The binder covered a surface of the target built from several strands and their surrounding loops, with aromatic and aliphatic side chains in the middle and charged and polar ones around them. The target was a carboxypeptidase regulatory-like domain-containing protein from Planctomycetota, and the binder was a 65-residue minibinder that met it with two helices. All structures and outcomes described here were computed, and none was tested by experiment.

Target sequence: MTLTRRAAVAALFVLTCSALSCGGPKRKPTYPTEGTLLLAGKPVGGVTVFLYSTDANETEPTHPFATTNPDGTFSLTTSAQNDGAPAGEYIVTLLYEPLDSPLARAKGKPPTFDKKYSDPKTSPLRAKIENKPKNTLDPFDVR

Starting binder sequence: SEELERMRRILQQIMERFLYIMEAAQEAAAAGEDVAEHEAVLQQLRQPMERYYQKYLREVRRQQQ

Here is the predicted structure of the unmutated complex.
């Protein structure tokens, strides 16, 4: 009786620890995050969006990013496709390197962004991501 | 020059993201997990990385003239 109860308690404890520590996560949880990028009020696709954590105490920074769809929408990726970003505050930068092709030239010169948006030291763009199932960022409307 | 320094920082930022995802894929593979989503992201990063590197090289040559 006593040995069986000790074994049962030990087995329950081990099972509980195993369930809670299933290989222990090595990476911060991420929260799905969507946003929209506009250039002078118009959607722009093919833009790479980078996020940089502003947390001065961060010891393992993550590098959330996205590429905008033709309708200007994007979904953040940190470790795996569209998994979002850790909760926190970020500086946002933009990189736009469109293909130069005869068809693109026939449609007119592609728009460019002010260089300030490409450098985390100068970008005014900010994002806040909260611990919730879905984050929808306010649209970024840049010049 | 400041322009080349800025461009090197952008290249470094793209590379850091690529390496971070590669490490995530290695960890998933070691845990016996599917890496398809990691591989998809690496493919998405390859094109802007290559294009921006070529842009950087053109600027280096332009400043040497």
């Amino acid at each position: 009786m006593t040995l069986t109860r000790r074994a049962a308690v030990a087995a329950l404890f081990v099972l509980t620890c195993s369930a809670l520590s299933c290989g222990g996560p090595k990476r911060k949880p991420t929260y799905p995050t969507e946003g929209t990028l506009l250039l002078a009020g118009k959607p722009v696709g093919g833009v790479t969006v980078f996020l940089y954590s502003t947390d001065a105490n961060e010891t393992e920074p993550t590098h959330p990013f996205a590429t905008t769809n033709p309708d200007g929408t994007f979904s953040l990726t940190t470790s795996a496709q569209n998994d979002g970003a850790p909760a926190g505050e970020y500086i946002v930068t933009l990189l736009y390197e469109p293909l130069d092709s005869p068809l693109a030239r026939a449609k007119g010169k592609p728009p460019t962004f002010d260089k300030k948006y490409s450098d985390p030291k100068t970008s005014p763009l900010r994002a806040k991501i909260e611990n919730k199932p879905k984050n929808t960022l306010d649209p970024f409307d840049v010049r | 020059s400041e322009e080349l320094e800025r461009m090197r920082r952008i290249l470094q930022q793209i590379m850091e993201r690529f390496l971070y995802i590669m490490e995530a894929a290695q960890e998933a593979a070691a845990a016996g997990e599917d890496v398809a989503e990691h591989e998809a992201v690496l493919q998405q990063l390859r094109q802007p990385m290559e294009r921006y590197y070529q842009k950087y090289l053109r600027e280096v040559r332009r400043q040497q003239q």

In the starting model, the binder's first helix ran from target K115 and D119, across F50 and Y52, to R27. Its second helix reached from target A80 and Q81, past F65, to L95 and E97. Each variant was made from the working design, meaning the best binder up to that point, and was compared with it.

## Variant 1: I21A+K55Y

The paired edits I21A+K55Y were predicted to be neutral and were not kept. Binder I21 had rested against target S79, a contact that alanine lost. At binder position 55, tyrosine exchanged the lysine's salt bridge with target E97 for packing against P98. New hydrogen bonds from binder E37 and H38 to the backbone of target Q81 and S79 may have offset these losses.

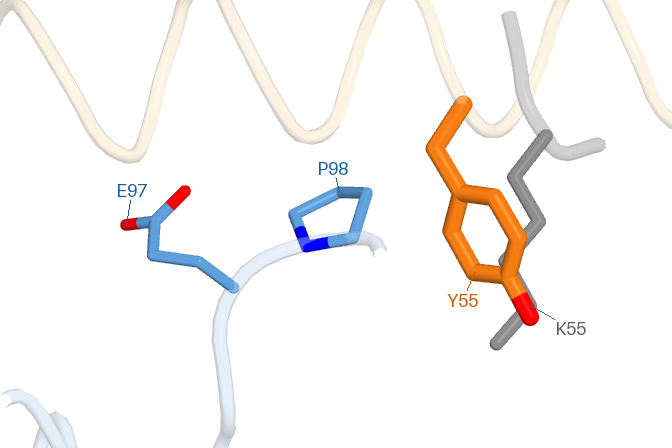
The K55Y edit beside target E97 and P98, with the old side chain in gray, the new one in orange and target residues in blue. Dashes in these pictures mark polar contacts in a single prediction; the text goes by what most predictions agree on, which may be fewer bonds.

## Variant 2: I10T

I10T was predicted to diminish binding, so isoleucine stayed. This first-helix residue had lain against target L95, and with threonine the binder could not be placed reliably. A smaller, more polar side chain plausibly suited that hydrophobic site less well.

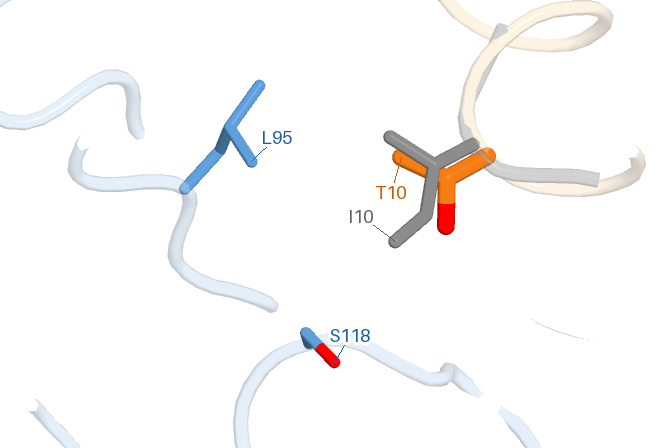
I10T near target L95 and S118, with the variant superimposed on the earlier design's pose.

## Variant 3: E23R

The charge reversal E23R left predicted binding about the same and was set aside. Glutamate and arginine at this first-helix position both only grazed target R27, which may explain why a positive charge near another was tolerated.

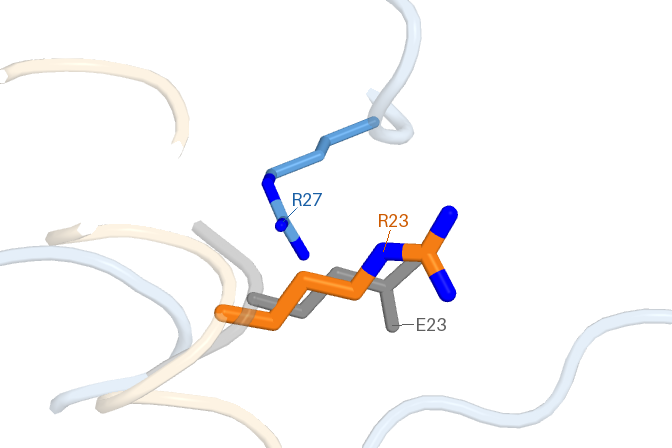
E23R shown with target R27.

## Variant 4: Q13D

With Q13D, the binder was predicted to bind better, and this variant became the working design. Aspartate, like glutamine before it, reached from the first helix to lie against target Y52 and hydrogen-bond to it. Elsewhere, binder R6 gained packing with target D119, and binder R51 with target E97. The shorter, charged side chain may have made a better partner for the tyrosine, although the unchanged local contacts did not establish this.

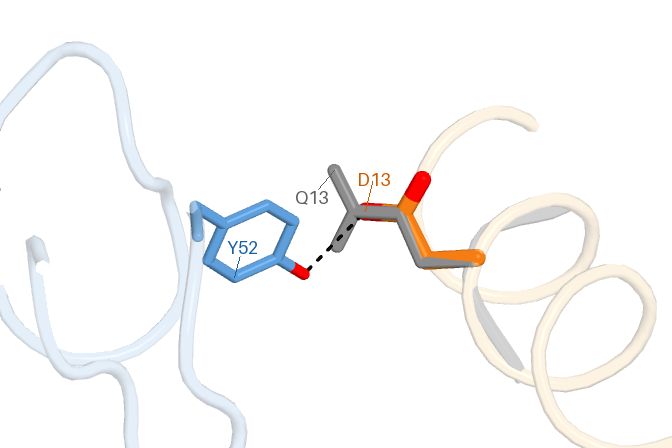
Q13D beside target Y52, with the old binder superimposed on the new pose.

## Variant 5: I10Q

I10Q was computed to be unfavorable and was dropped. In the working design, binder I10 made only light contact with target L95 and S118, and glutamine brushed the same residues along with L94. The contacts thus explained little, but the result agreed with I10T in suggesting a preference for a nonpolar side chain.

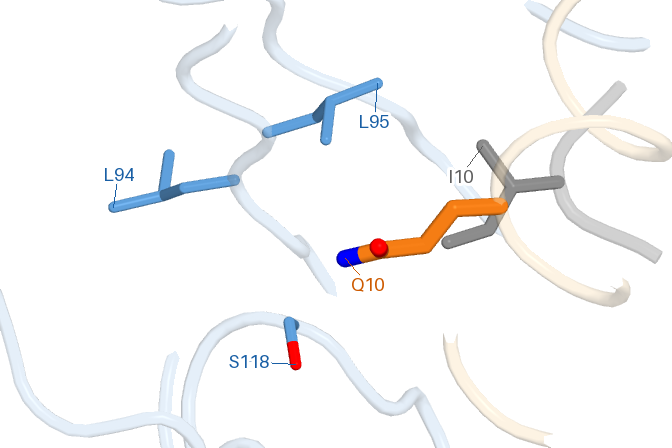
I10Q with target L94, L95 and S118.

## Variant 6: K55H

K55H made no appreciable difference to predicted binding, and lysine was retained. Histidine on the second helix still lay against target E97 but formed no salt bridge. The binder also shifted, and its R51 lost a hydrogen bond to the backbone of target E97. As in the first variant, the salt bridge appeared dispensable.

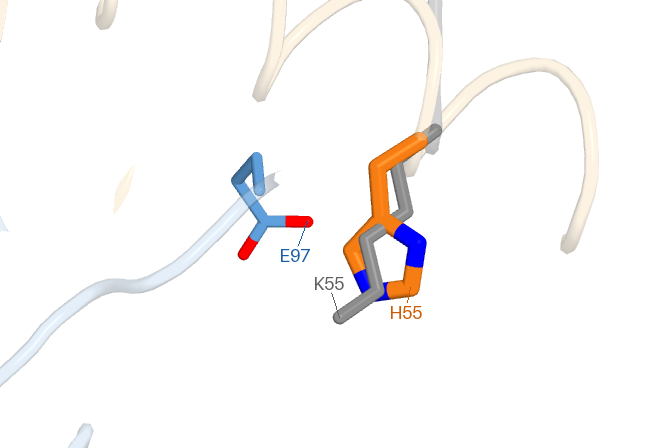
K55H next to target E97.

## Variant 7: E50Y

The edit E50Y was predicted to be neutral and was not carried forward. Neither glutamate nor tyrosine at this second-helix position engaged the target consistently, so the aromatic ring presumably had little to contribute.

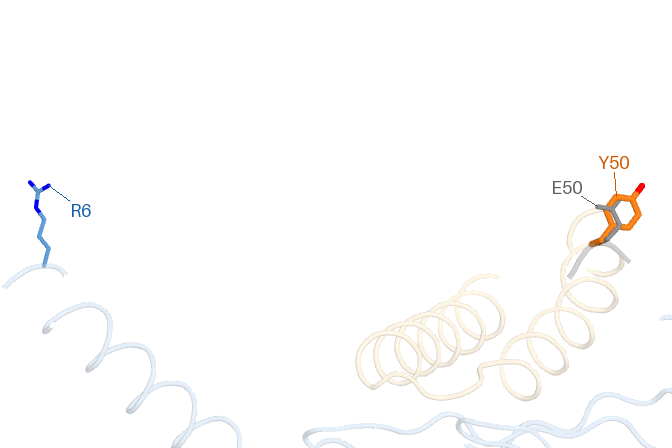
The binder edit E50Y, drawn with R6 of the target.

## Variant 8: E23A

The E23A variant was predicted to bind worse, and glutamate remained. In the working design, which now carried Q13D, binder E23 formed a salt bridge with target R27, whereas alanine scarcely reached that residue. Loss of the ion pair was a likely cause. The neutral E23R result had come from a design in which this bridge was absent, so the value of glutamate may have depended on its setting.

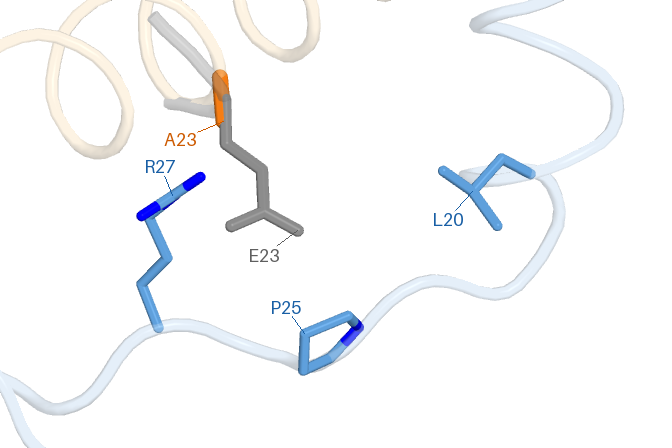
E23A with target L20, P25 and R27.

## Variant 9: V41A

V41A was predicted to boost binding and entered the working design. Valine on the second helix had contacted target F65, T77 and Q81, while alanine sat against A80. Binder E37 gained packing with target A80 and a backbone-to-backbone hydrogen bond with target Q81, which binder A40 now also touched. Although binder A24 lost its contact with target S79, removing bulk seemed to let the helix settle more closely against this loop.

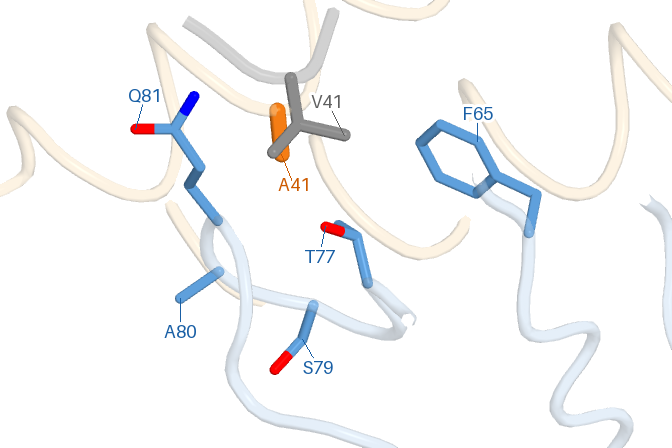
V41A among target F65, T77, S79, A80 and Q81.

## Variant 10: M49Y

M49Y was computed to be favorable and was carried forward with Q13D and V41A. Neither methionine nor tyrosine at this second-helix position made a persistent contact with the target, and binder Q44 lost a hydrogen bond to target T77. The contacts did not explain the improvement.

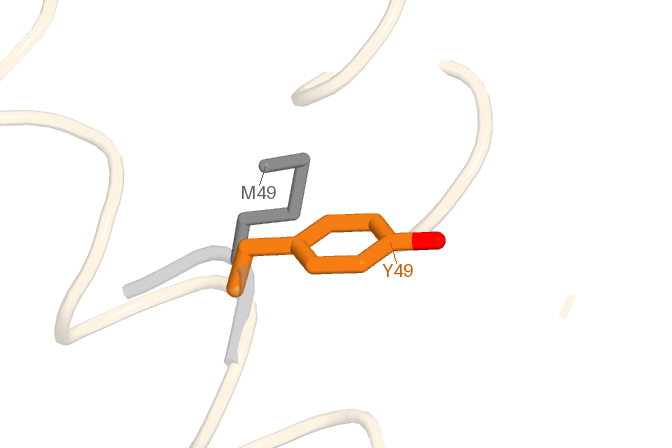
M49Y, with no target residue near enough to be drawn.

## Variant 11: Y52I

Predicted binding was essentially unchanged by the binder edit Y52I, which was not adopted. Isoleucine on the second helix lay against target L95 and E97 as tyrosine had, suggesting that neither the ring nor its hydroxyl was required. The salt bridge from binder E3 to target K115 and the hydrogen bond from binder R6 to target S118 disappeared without net cost, as did a like-charge approach between binder R9 and target K121.

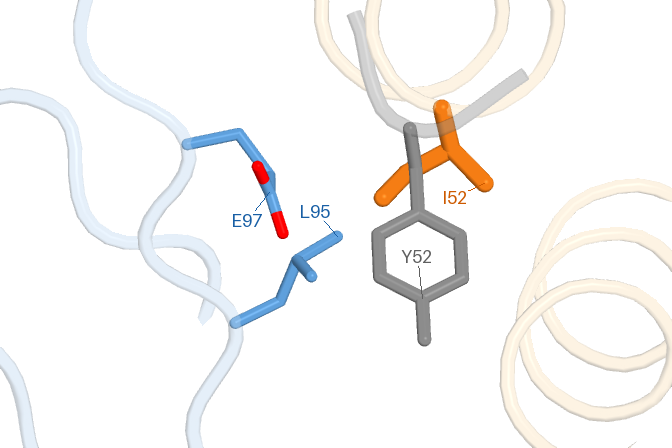
The binder edit Y52I beside target L95 and E97.

## Variant 12: E37D

E37D was predicted to be neutral, leaving the working design as it was. The shorter side chain on the second helix gave up packing with target Q81, but the contact with target A80 and the backbone-to-backbone hydrogen bond with Q81 both survived. A bond between main-chain atoms would be expected to tolerate such an edit.

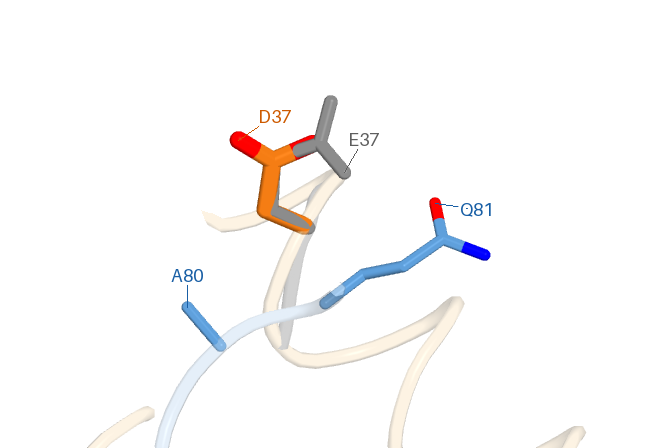
E37D with target A80 and Q81.

## Variant 13: Y52N

The binder edit Y52N was predicted to be strongly deleterious and was discarded. Asparagine kept neither of the tyrosine's contacts with target L95 and E97. The binder moved on the surface, and its R6 lost the hydrogen bond to target S118. Since Y52I had lost that bond without penalty, the missing hydrophobic packing at binder position 52 was the likelier cause.

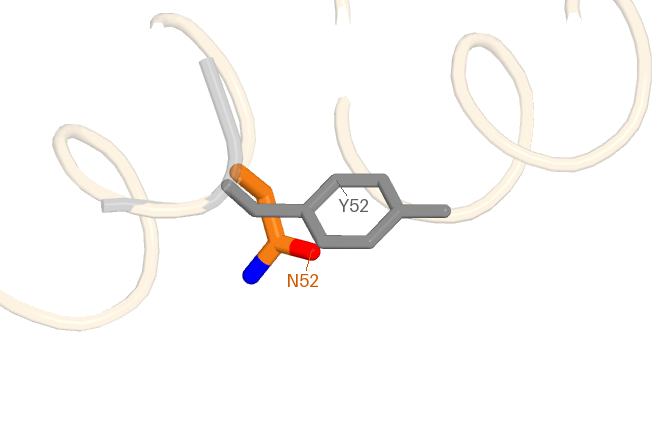
Y52N, with the old binder superimposed on the new pose and no target residue near enough to be drawn.

## Variant 14: E37Q

Removing a charge with E37Q had little effect on predicted binding, and glutamate was kept. Glutamine preserved the packing against target A80 and Q81 and the main-chain hydrogen bond with Q81. Together with E37D, this suggested that backbone placement mattered more here than charge or exact side-chain length.

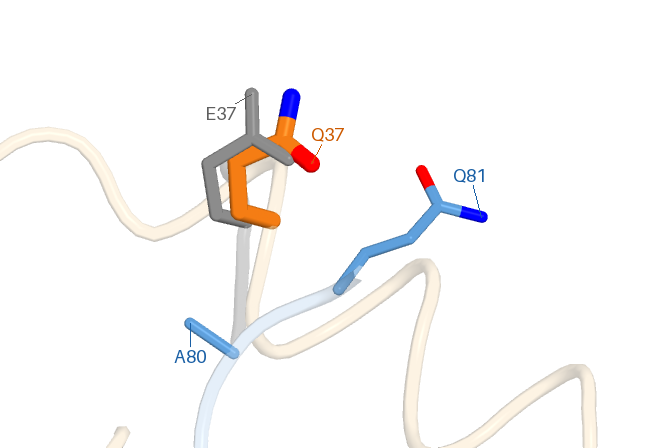
E37Q beside target A80 and Q81.

## Variant 15: I14A

With I14A, the binder was predicted to bind far worse, so the edit was rejected. Isoleucine on the first helix had rested on target F50, and the alanine variant had no dependable placement on the target. Truncation probably removed important hydrophobic cover from this aromatic strand residue.

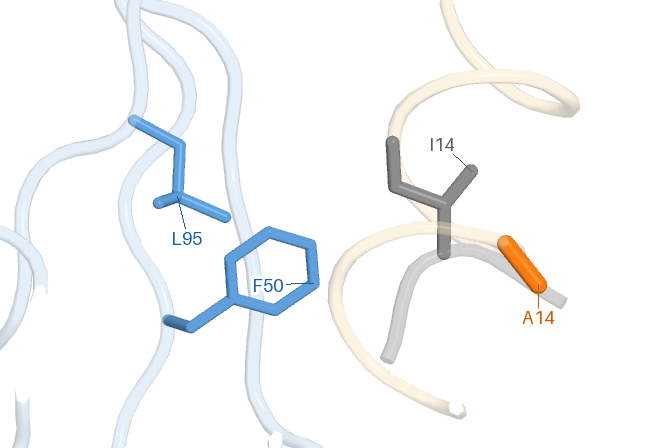
I14A shown with target F50 and L95.

## Variant 16: I21V+Y52L

I21V+Y52L was predicted to be beneficial, and both edits joined the working design. Binder V21 kept the isoleucine's contacts with target F65 and S79, while binder L52 kept the tyrosine's with target L95 and E97. Elsewhere, binder I10 gained packing with target F50, and binder Q44 a hydrogen bond to the backbone of target T67. Binder R9 no longer lay near the like-charged target K121, although binder R6 lost its bond to target S118 and binder Y20 its packing with target R27. The smaller nonpolar side chains may have allowed a closer fit, but neither edit could be credited alone.

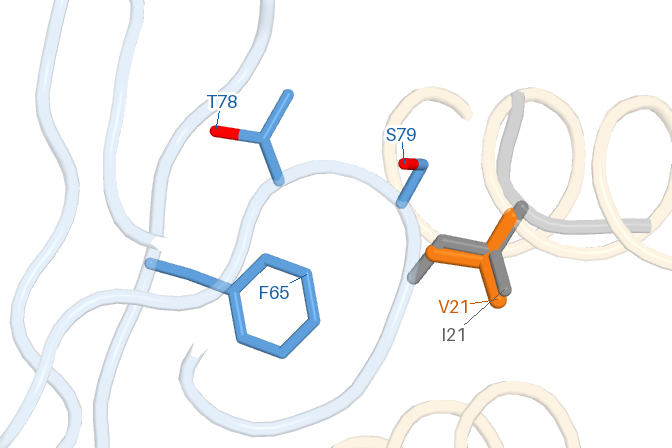
I21V with target F65, T78 and S79.

## Variant 17: I10Q+D13Q

The combination I10Q+D13Q was predicted to diminish binding greatly and was not kept. Binder I10 had contacted target F50 and L95, and binder D13 had lain against and hydrogen-bonded to target Y52. With both replaced, no reliable arrangement of the complex emerged. Glutamine had fared worse at each position in earlier single comparisons, so both edits probably contributed.

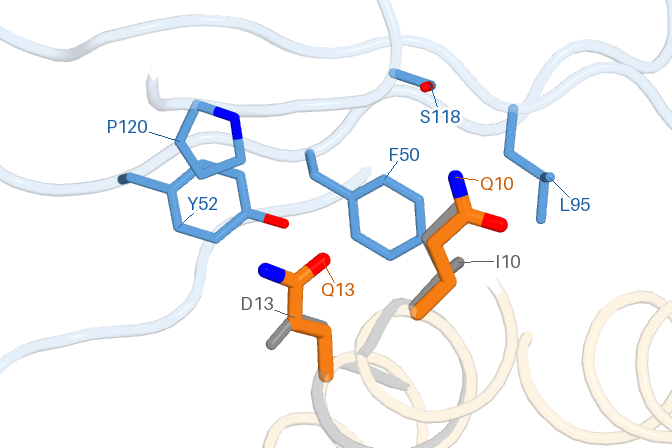
I10Q+D13Q near target F50, Y52, L95, S118 and P120, with the variant superimposed on the earlier design's pose.

## The final design and the target's preferences

The best design overall was variant 16, which carried Q13D+I21V+V41A+M49Y+Y52L. It was predicted to bind far better than the starting binder, and its interface was modelled with confidence.

Final binder sequence: SEELERMRRILQDIMERFLYVMEAAQEAAAAGEDVAEHEAALQQLRQPYERLYQKYLREVRRQQQ

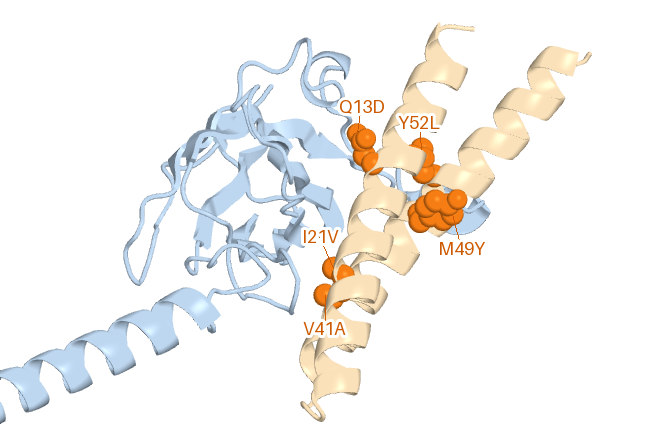
The final complex, with the target in pale blue, the binder in pale orange and the side chains that differ from the start as orange spheres.

The predictions favored substantial hydrophobic side chains over target F50 and L95: isoleucine at binder positions 10 and 14, and leucine, isoleucine or tyrosine at binder position 52. Around this patch, they favored binder D13 facing target Y52, and binder E23 where it could pair with target R27. Alanine was preferred to valine at binder position 41, against the target loop bearing A80 and Q81, and valine sufficed at binder position 21. Binder Y49 was favored for reasons the contacts did not reveal. Binder R17, Y20, Q44 and R51 also supplied packing and hydrogen bonds in the final model, but were never edited, so their importance remained untested.

Binder positions 37, 50 and 55 tolerated the replacements tried. The edits to avoid, according to the predictions, were threonine or glutamine at binder position 10, asparagine at 52, and truncation to alanine at 14 or at a salt-bridged 23. The largest predicted losses all involved side chains that covered target F50 or L95.